Student: How does a small helical binder grip a site made mostly of loops, where aromatic and aliphatic side chains lie among backbone groups that need hydrogen-bond partners? The site is on YPL276W, a putative uncharacterized protein from Saccharomyces cerevisiae.

The target sequence is: MSKGKVLLVLYEGGKHAEEQEKLLGCIENELGIRNFIEEQGYELVTTIDKDPEPTSTVDRELKDAEIVITTPFFPAYISRNRIAEAPNLKLCVTAGVGSDHVDLEAANERKITVTEVTGSNVVSVAEHVMATILVLIRNYNGGHQ

The starting 71-residue minibinder is: SYHLIVQYQFFIEHHIKDPKDRKKGKKKLKKLKKAAKKAEKNGYSKKDERRVRKLERKLVKHLRRVNRKQQ

Computed backbone of the complex, before any changes:
């Protein structure tokens, strides 16, 4: 039984996913985080199907997700209604710059952490996403007491 | 060292249907790449960071608009 679900929303890479080593942000390559997520005891669910609300795969899978990861230029909008339907949601990560796709007022009301991978020149997006998830896991699963 | 440029370039080349929107995205990406290269050369001053961030926000705004249009 998994500790929880991570929902990852990405775009299609198609044939190029295998051909371009650095194209980590497509659905086929999953930011390179699948093994990391599963090693932490979480289920990783990935999808391209983010629209329309409320009938997309995002709407179904977000309902029991603890973590959602999106990109800023192919966003799954984390609306007030989606937040209301996602009682286990604790962390929204943007794999890139920007969080305008997240209803910040609704997230704050639910104490959902909203973070983005800002352009540090020294870490990859994938590594930053993994570091952010580790911080969450340690805080929410009692790591500091 | 600006790891998102690969993702932007791929999305512009392969996920934008309208040629005018694609051309606009390529133009914005070219400006961002040039500003990022200059910033790296200059050691990422506050002025360089502000310009790179501004250009990236403009590119992201365009790509979000295209994404909504193509739904």
């Amino acid at each position: 039984m998994s500790k929880g679900k991570v929902l990852l929303v990405l775009y299609e890479g198609g044939k190029h996913a295998e051909e371009q080593e650095k194209l980590l942000g497509c659905i086929e390559n999953e930011l390179g985080i699948r093994n990391f997520i599963e090693e932490q005891g979480y289920e990783l669910v990935t999808t391209i199907d983010k629209d329309p609300e409320p009938t997309s795969t995002v709407d179904r899978e977000l309902k029991d997700a603890e973590i959602v990861i999106t990109t800023p230029f192919f966003p799954a909008y984390i609306s007030r209604n989606r937040i209301a339907e996602a009682p286990n949601l604790k962390l929204c990560v943007t794999a890139g710059v920007g969080s305008d796709h997240v209803d910040l007022e609704a997230a704050n009301e639910r104490k959902i952490t909203v973070t983005e991978v800002t352009g540090s020149n020294v870490v990859s997006v994938a590594e930053h996403v993994m570091a952010t998830i580790l911080v969450l896991i340690r805080n929410y699963n009692g790591g500091h007491q | 060292s600006y790891h998102l440029i690969v993702q932007y370039q791929f999305f512009i080349e392969h996920h934008i249907k309208d040629p005018k929107d694609r051309k606009k995205g390529k133009k914005k990406l070219k400006k961002l790449k040039k500003a990022a290269k200059k910033a790296e050369k200059n050691g990422y001053s506050k002025k360089d960071e502000r310009r790179v961030r501004k250009l990236e926000r403009k590119l992201v705004k365009h790509l979000r608009r295209v994404n909504r249009k193509q739904q």

Tutor: It has to cover the greasy surfaces while compensating polar groups for the water they lose. All the structures and binding changes here are computed, not measured.

Student: Does H3P/H15E raise, lower or preserve binding?

Tutor: It lowers predicted binding. Binder H3, in the opening loop, touches target S124 and hydrogen-bonds to the V123 backbone; proline only rests against target V125. In helix 1, binder H15 meets target Y11 and bonds to the E12 backbone, whereas glutamate hardly reaches E12, perhaps because like charges repel. Either edit could be responsible.

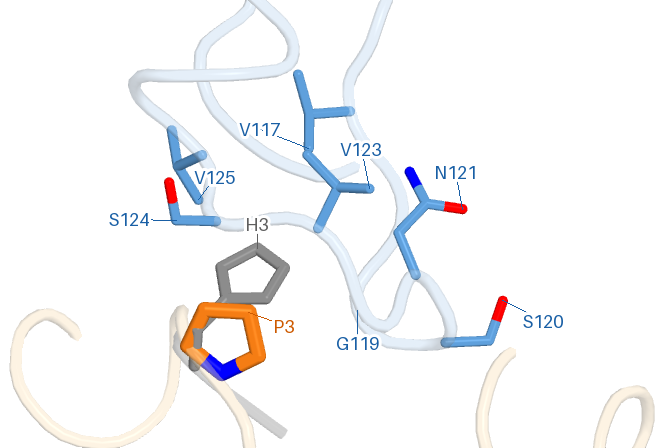
H3P near target V123, S124 and V125, with the old side chain gray, the new one orange and target residues blue. These views use one predicted model apiece and draw its polar contacts as dashes; the description keeps to bonds found in a majority of the models.

Student: Is A36V/Y44L a stronger or weaker binder than the running best?

Tutor: Neither; it is predicted to bind about equally. In helix 2, the valine gains a contact with target N121, while binder loop position 44 shifts from target N121 to V122. The start remains the running best.

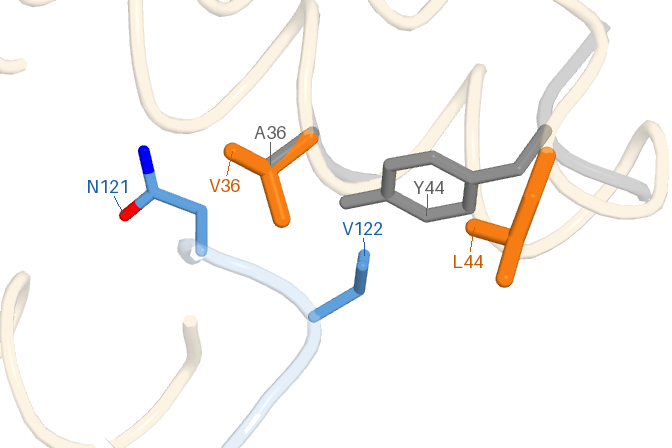
A36V/Y44L near target N121 and V122, with the old binder laid onto the new pose.

Student: After F10Y/Y44L, does binding go down?

Tutor: Yes, predicted binding goes down. Binder position 10, in helix 1, still lies against target Y11, G13, H16 and L23, and adds a hydrogen bond to the G13 backbone. The leucine stays on target N121. However, binder Q7 loses its bonds to target Y11 and G25, so the new hydroxyl may cost more nearby than it earns.

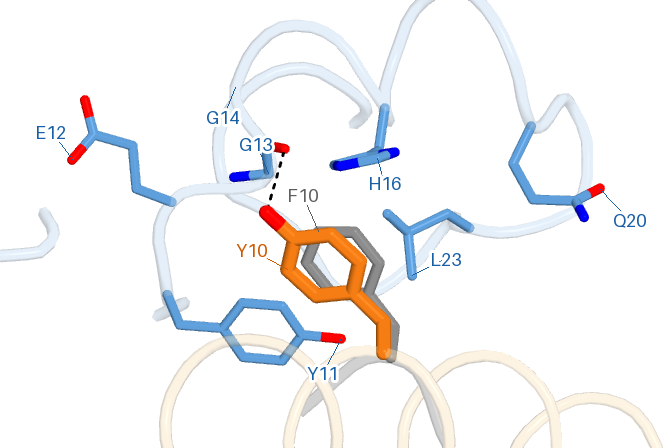
F10Y among target Y11, G13, H16 and L23.

Student: Would Y44Q/R64S be a gain or a loss?

Tutor: Neither, as modelled. Binder R64, in helix 3, hydrogen-bonds to target H101 and the P72 backbone; serine bonds to target Y77 instead. The glutamine leaves target N121 and only grazes S120 and V122. New contacts from the binder's first two residues may compensate.

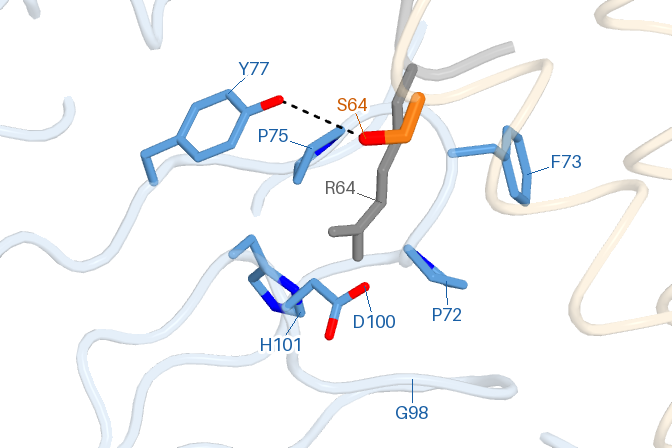
R64S near target P72, Y77 and H101.

Student: Does Y44F alone lose or gain affinity?

Tutor: Predicted affinity does neither. The ring touches target N121 with or without its hydroxyl, which suggests that group contributes little.

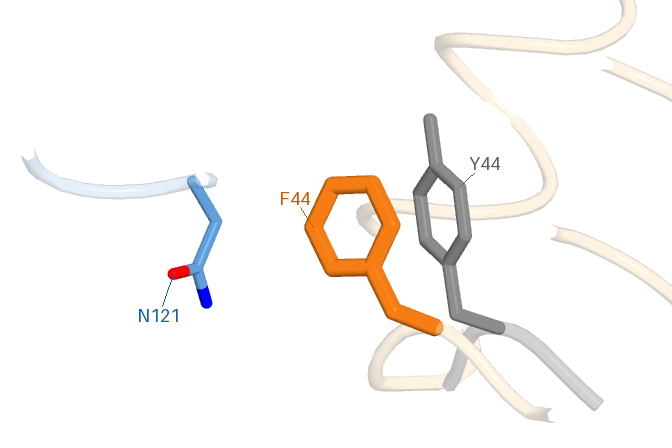
Y44F beside target N121.

Student: Does V6A/Y44F raise, lower or preserve binding?

Tutor: It preserves computed binding. Shortening binder position 6, in helix 1, keeps the contact with target K22 but gives up L23. The phenylalanine lies against target S120 and N121. Valine's extra bulk seems dispensable.

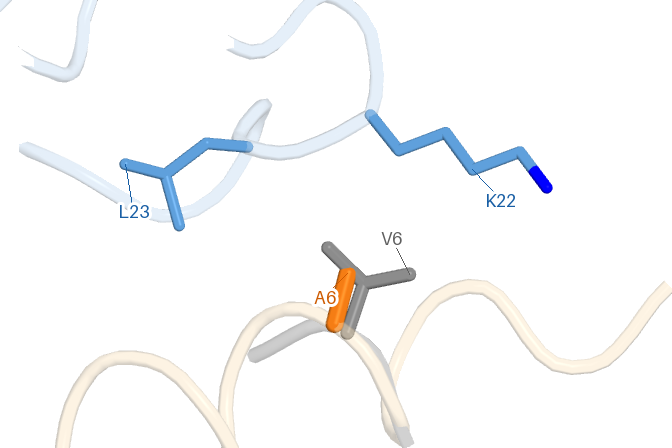
V6A beside target K22 and L23.

Student: Which describes the S1D/F10Y candidate, stronger or weaker?

Tutor: Weaker, by prediction. The binder's first residue, formerly just brushing target N121 and V122, now forms a salt bridge with K22. The tyrosine bonds to the backbone of target E12 and G13. Yet binder Q7 again loses its bonds to target Y11 and G25. That repetition casts suspicion on F10Y, though neither candidate isolates it.

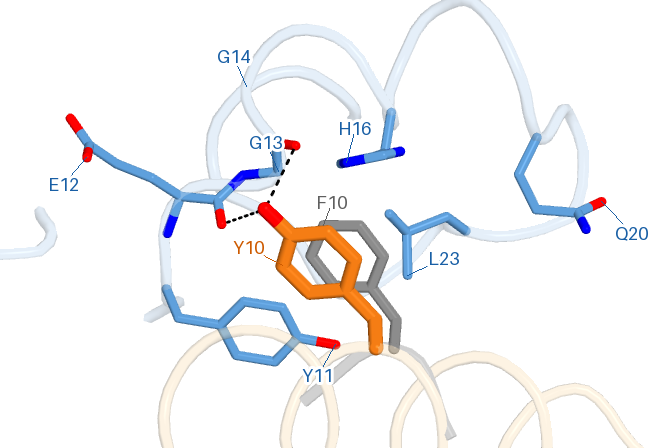
F10Y near target Y11, E12, G13 and H16.

Student: Would Q7D be a gain or a loss?

Tutor: A predicted gain, and it becomes the running best. In helix 1, glutamine bonds to target Y11 and the backbone of K22 and G25. Aspartate keeps the Y11 and G25 bonds and trades K22 for L24, still lying against target L23 and F73. Backbone NH groups in a loop can cradle a carboxylate, so the shorter, charged side chain probably fits this spot better.

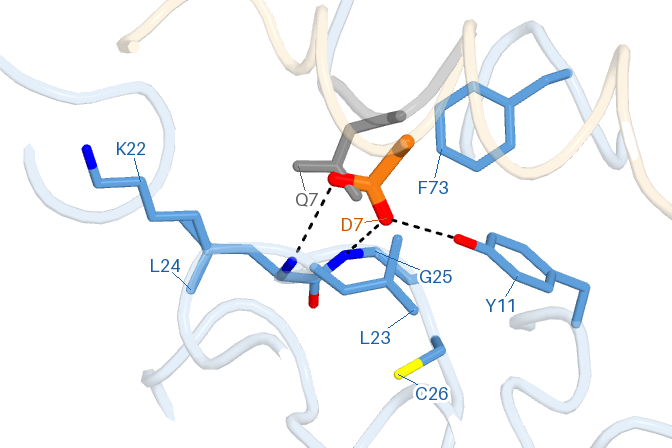
Q7D beside target Y11, F73 and the loop from K22 to C26.

Student: With D7 carried forward, does L4F/V6A lose or gain affinity?

Tutor: It gains predicted affinity, and both edits are kept. In the opening loop, binder L4 touches target F73 and V125; phenylalanine also reaches L24, L31, P72 and A95. The alanine retains target K22 while releasing Q20 and L23. Filling a hydrophobic hollow is a plausible explanation, but the two edits' contributions cannot be separated.

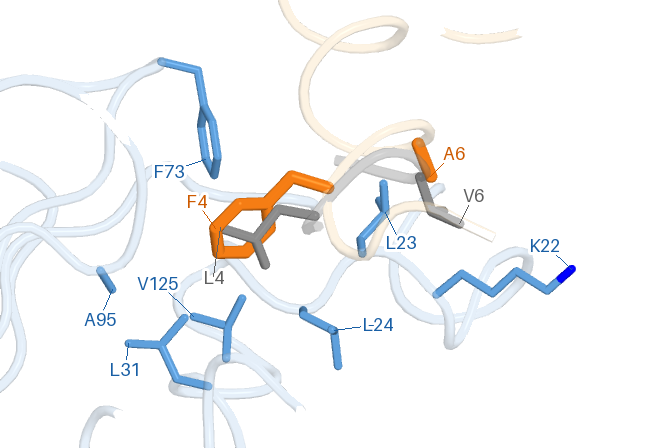
L4F/V6A among target K22, L24, L31, F73, A95 and V125.

Student: Does H14N/V60T raise, lower or preserve binding?

Tutor: It lowers it in the model. Binder position 14, in helix 1, only skims target H16 either way. Position 60, in helix 3, still meets target P72, but threonine brings a hydroxyl to that nonpolar ring, which may be unfavorable. Binder R64 also loses its bond to the target P72 backbone.

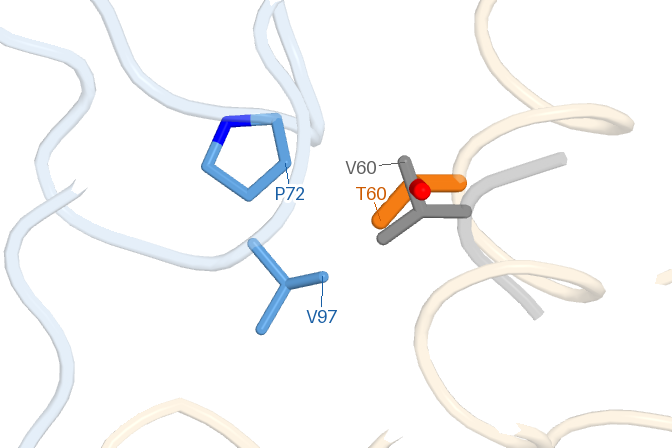
V60T beside target P72 and V97.

Student: Is Y2Q/R57Y stronger or weaker than the running best?

Tutor: It is expected to be weaker. Binder loop position 2 has no lasting contact before or after. In helix 3, the new tyrosine keeps arginine's contact with target V97 and adds a hydrogen bond to E116. These contacts don't explain the drop, though removing a positive charge near that glutamate might matter.

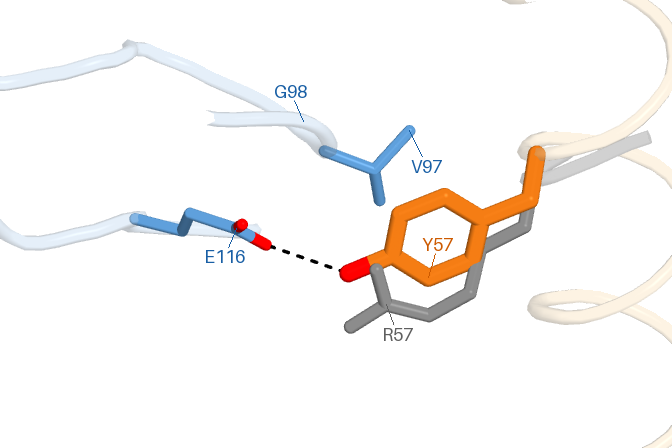
R57Y near target V97, G98 and E116.

Student: After V60T/R65K, does binding go down?

Tutor: Yes, modelled binding falls. Binder position 65, in helix 3, has no steady partner with either side chain. The threonine stays on target P72 and even bonds to the V97 backbone, but binder R64 again loses its bond to target P72. V60T, shared by two losing candidates, is the likelier cause.

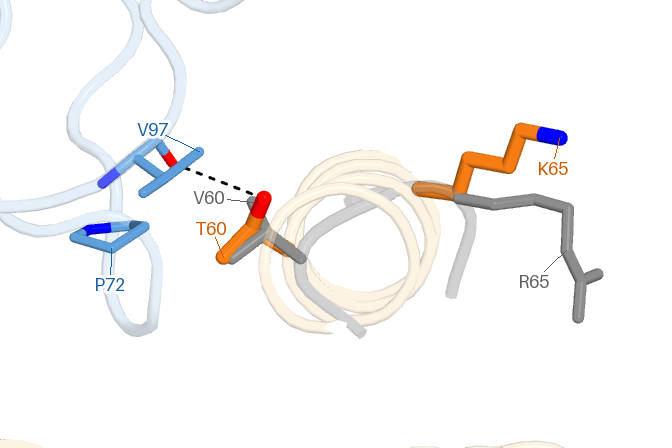
V60T/R65K with target P72 and V97.

Student: Would D7P/Y44L be a gain or a loss?

Tutor: A large predicted loss. No reliable bound arrangement emerges, so the new contacts are unknown. Proline cannot make aspartate's bonds to target Y11, L24 and G25, and it may distort helix 1. Since Y44L, by target N121, is tolerated in an earlier pair, D7P is the main suspect.

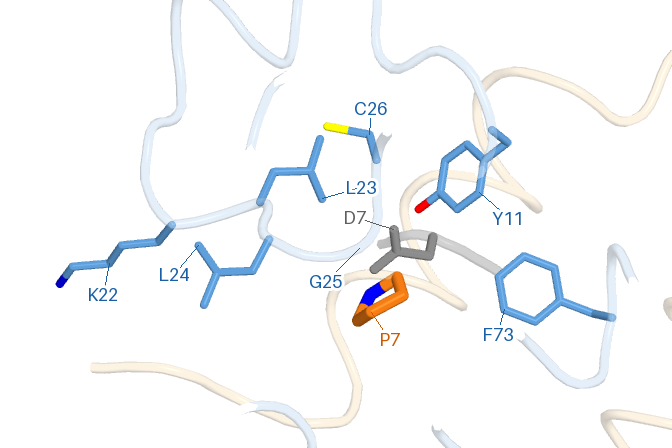
D7P with target Y11, L23, L24, G25 and F73.

Student: Does H14N alone lose or gain affinity?

Tutor: Neither, in the prediction. A faint contact with target H16 disappears at no apparent cost. This points further toward V60T as the trouble in H14N/V60T.

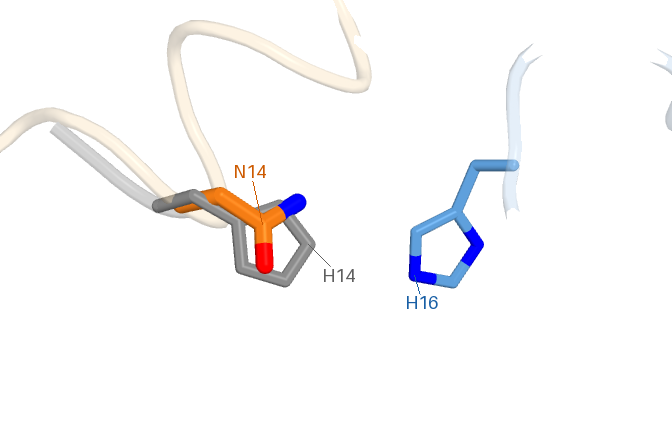
H14N beside target H16.

Student: Does F10V/F11Y raise, lower or preserve binding?

Tutor: It lowers predicted binding. The valine keeps target H16 and L23 but no longer reaches target Y11. Next along helix 1, binder F11 touches target Y11, F73 and F74, while its tyrosine replacement meets only the first. Both edits thin the contact with the target's aromatic rings, and either may contribute.

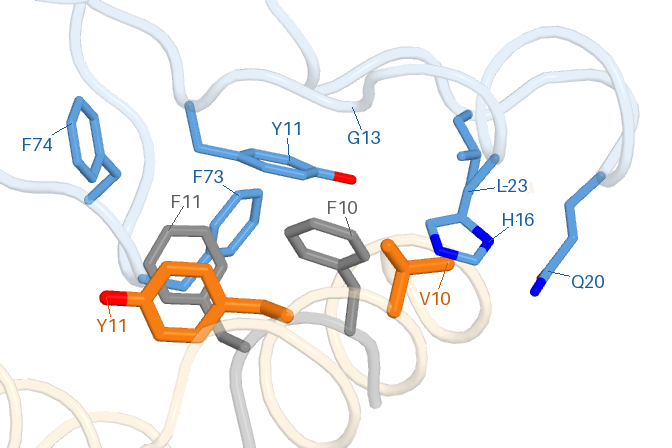
F10V/F11Y among target Y11, H16, L23, F73 and F74.

Student: Is the Y2T/V60I candidate stronger or weaker?

Tutor: Neither; computed binding is about the same. Binder position 2 still lacks a steady contact, and isoleucine sits on target P72 as valine does. Set beside the threonine candidates, this suggests that position 60 accepts extra bulk more readily than polarity.

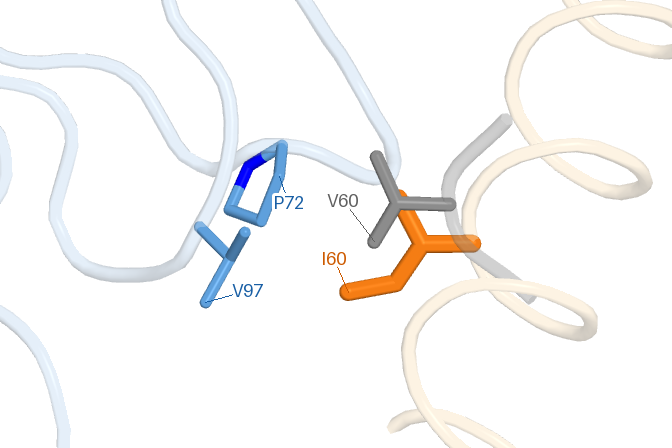
V60I beside target P72 and V97.

Student: After A6F/Y44N, does binding go down?

Tutor: No, it is predicted to stay level. Phenylalanine touches only target K22, as alanine does, so its size seems to buy nothing. Asparagine keeps the contact with target N121 and adds a hydrogen bond there, with no net benefit for the pair.

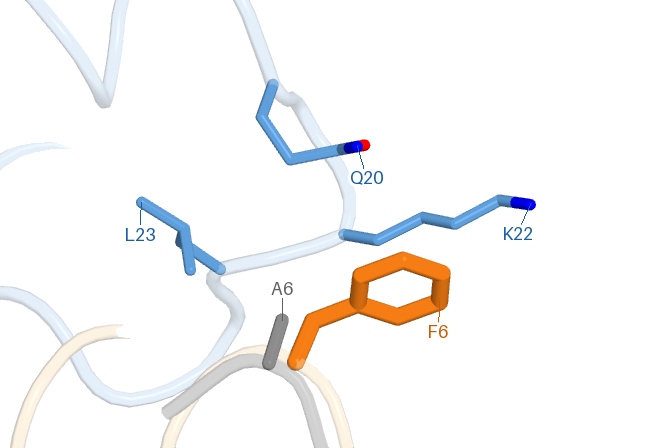
A6F near target Q20, K22 and L23.

Student: Would R64L be a gain or a loss?

Tutor: Neither one, as predicted. In the running best, the arginine has a salt bridge with target D100 and hydrogen bonds to H101 and the P72 backbone. Leucine gives these up, rests against target P75, Y77 and D100, and bonds to Y77 through its own backbone. Surface polar bonds compete with water, which may be why they are replaceable.

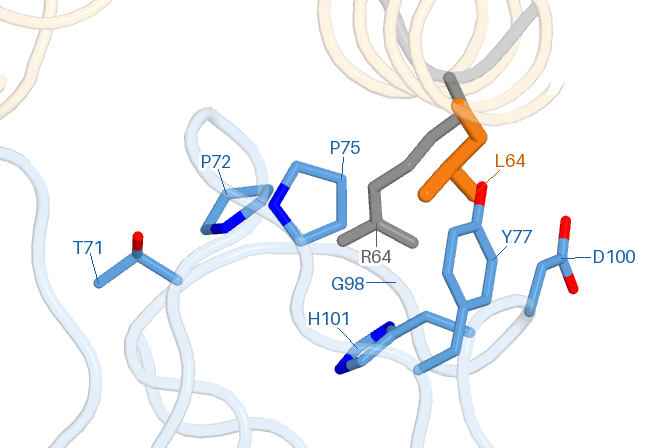
R64L among target P72, P75, Y77, D100 and H101.

Student: Does F4L/F11I lose or gain affinity against the running best, still L4F/V6A/Q7D?

Tutor: It gains slightly in predicted affinity and is kept. Binder position 4 returns to leucine, touching just target F73 and V125. The isoleucine holds target Y11 and F73 but releases F74, and binder D7 settles against target G25. The shrinking contacts don't readily explain a gain, and neither edit can be credited alone.

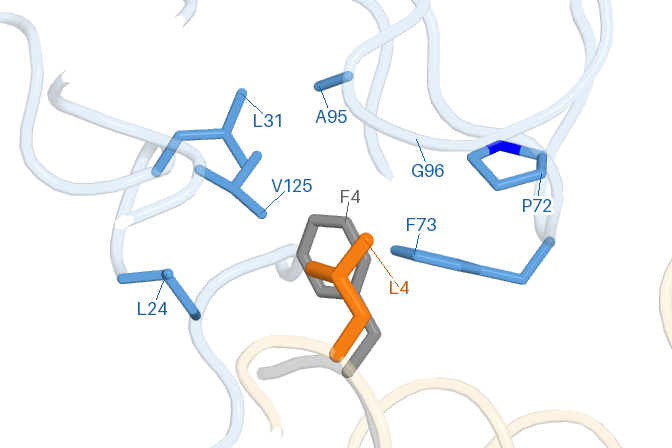
F4L among target L24, L31, F73, A95 and V125.

Student: Which design is best overall?

Tutor: That last candidate, which differs from the start by V6A/Q7D/F11I. It is predicted to bind far better than the start, with moderate confidence in the modelled interface.

Its sequence is: SYHLIADYQFIIEHHIKDPKDRKKGKKKLKKLKKAAKKAEKNGYSKKDERRVRKLERKLVKHLRRVNRKQQ

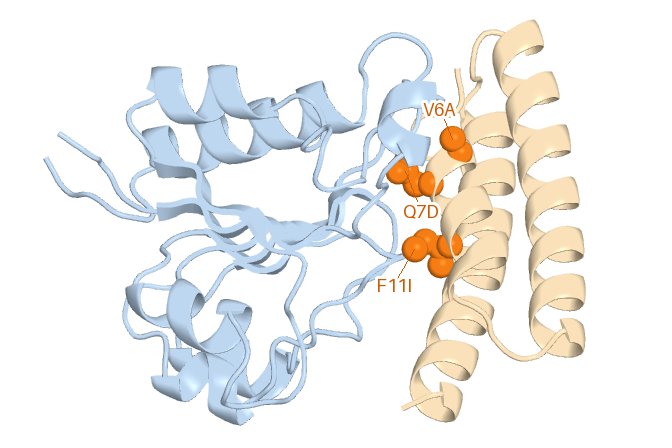
The final complex, with the target pale blue, the binder pale orange and side chains that differ from the start as orange spheres.

Student: So what does this target want from a binder?

Tutor: The predictions favor aspartate at binder position 7, bonded to target Y11 and the backbone of L24 and G25; it is the only edit that improves predicted binding on its own. Around it they favor nonpolar side chains: leucine or phenylalanine at 4 against target F73 and V125, phenylalanine at 10 against target Y11, H16 and L23, and isoleucine or phenylalanine at 11 against target Y11 and F73. On helix 3, valine or isoleucine at 60 suits target P72. Alanine suffices at binder position 6, and positions 14, 44 and 64 appear tolerant.

The predictions argue most strongly against proline at 7. They also disfavor candidates that put a hydroxyl at 10, 11 or 60, shrink F10, or replace binder H3, H15 or R57, though all these warnings rest on paired edits. Above all, they favor preserving the polar anchor at 7 and its hydrophobic surroundings over adding hydrogen bonds elsewhere.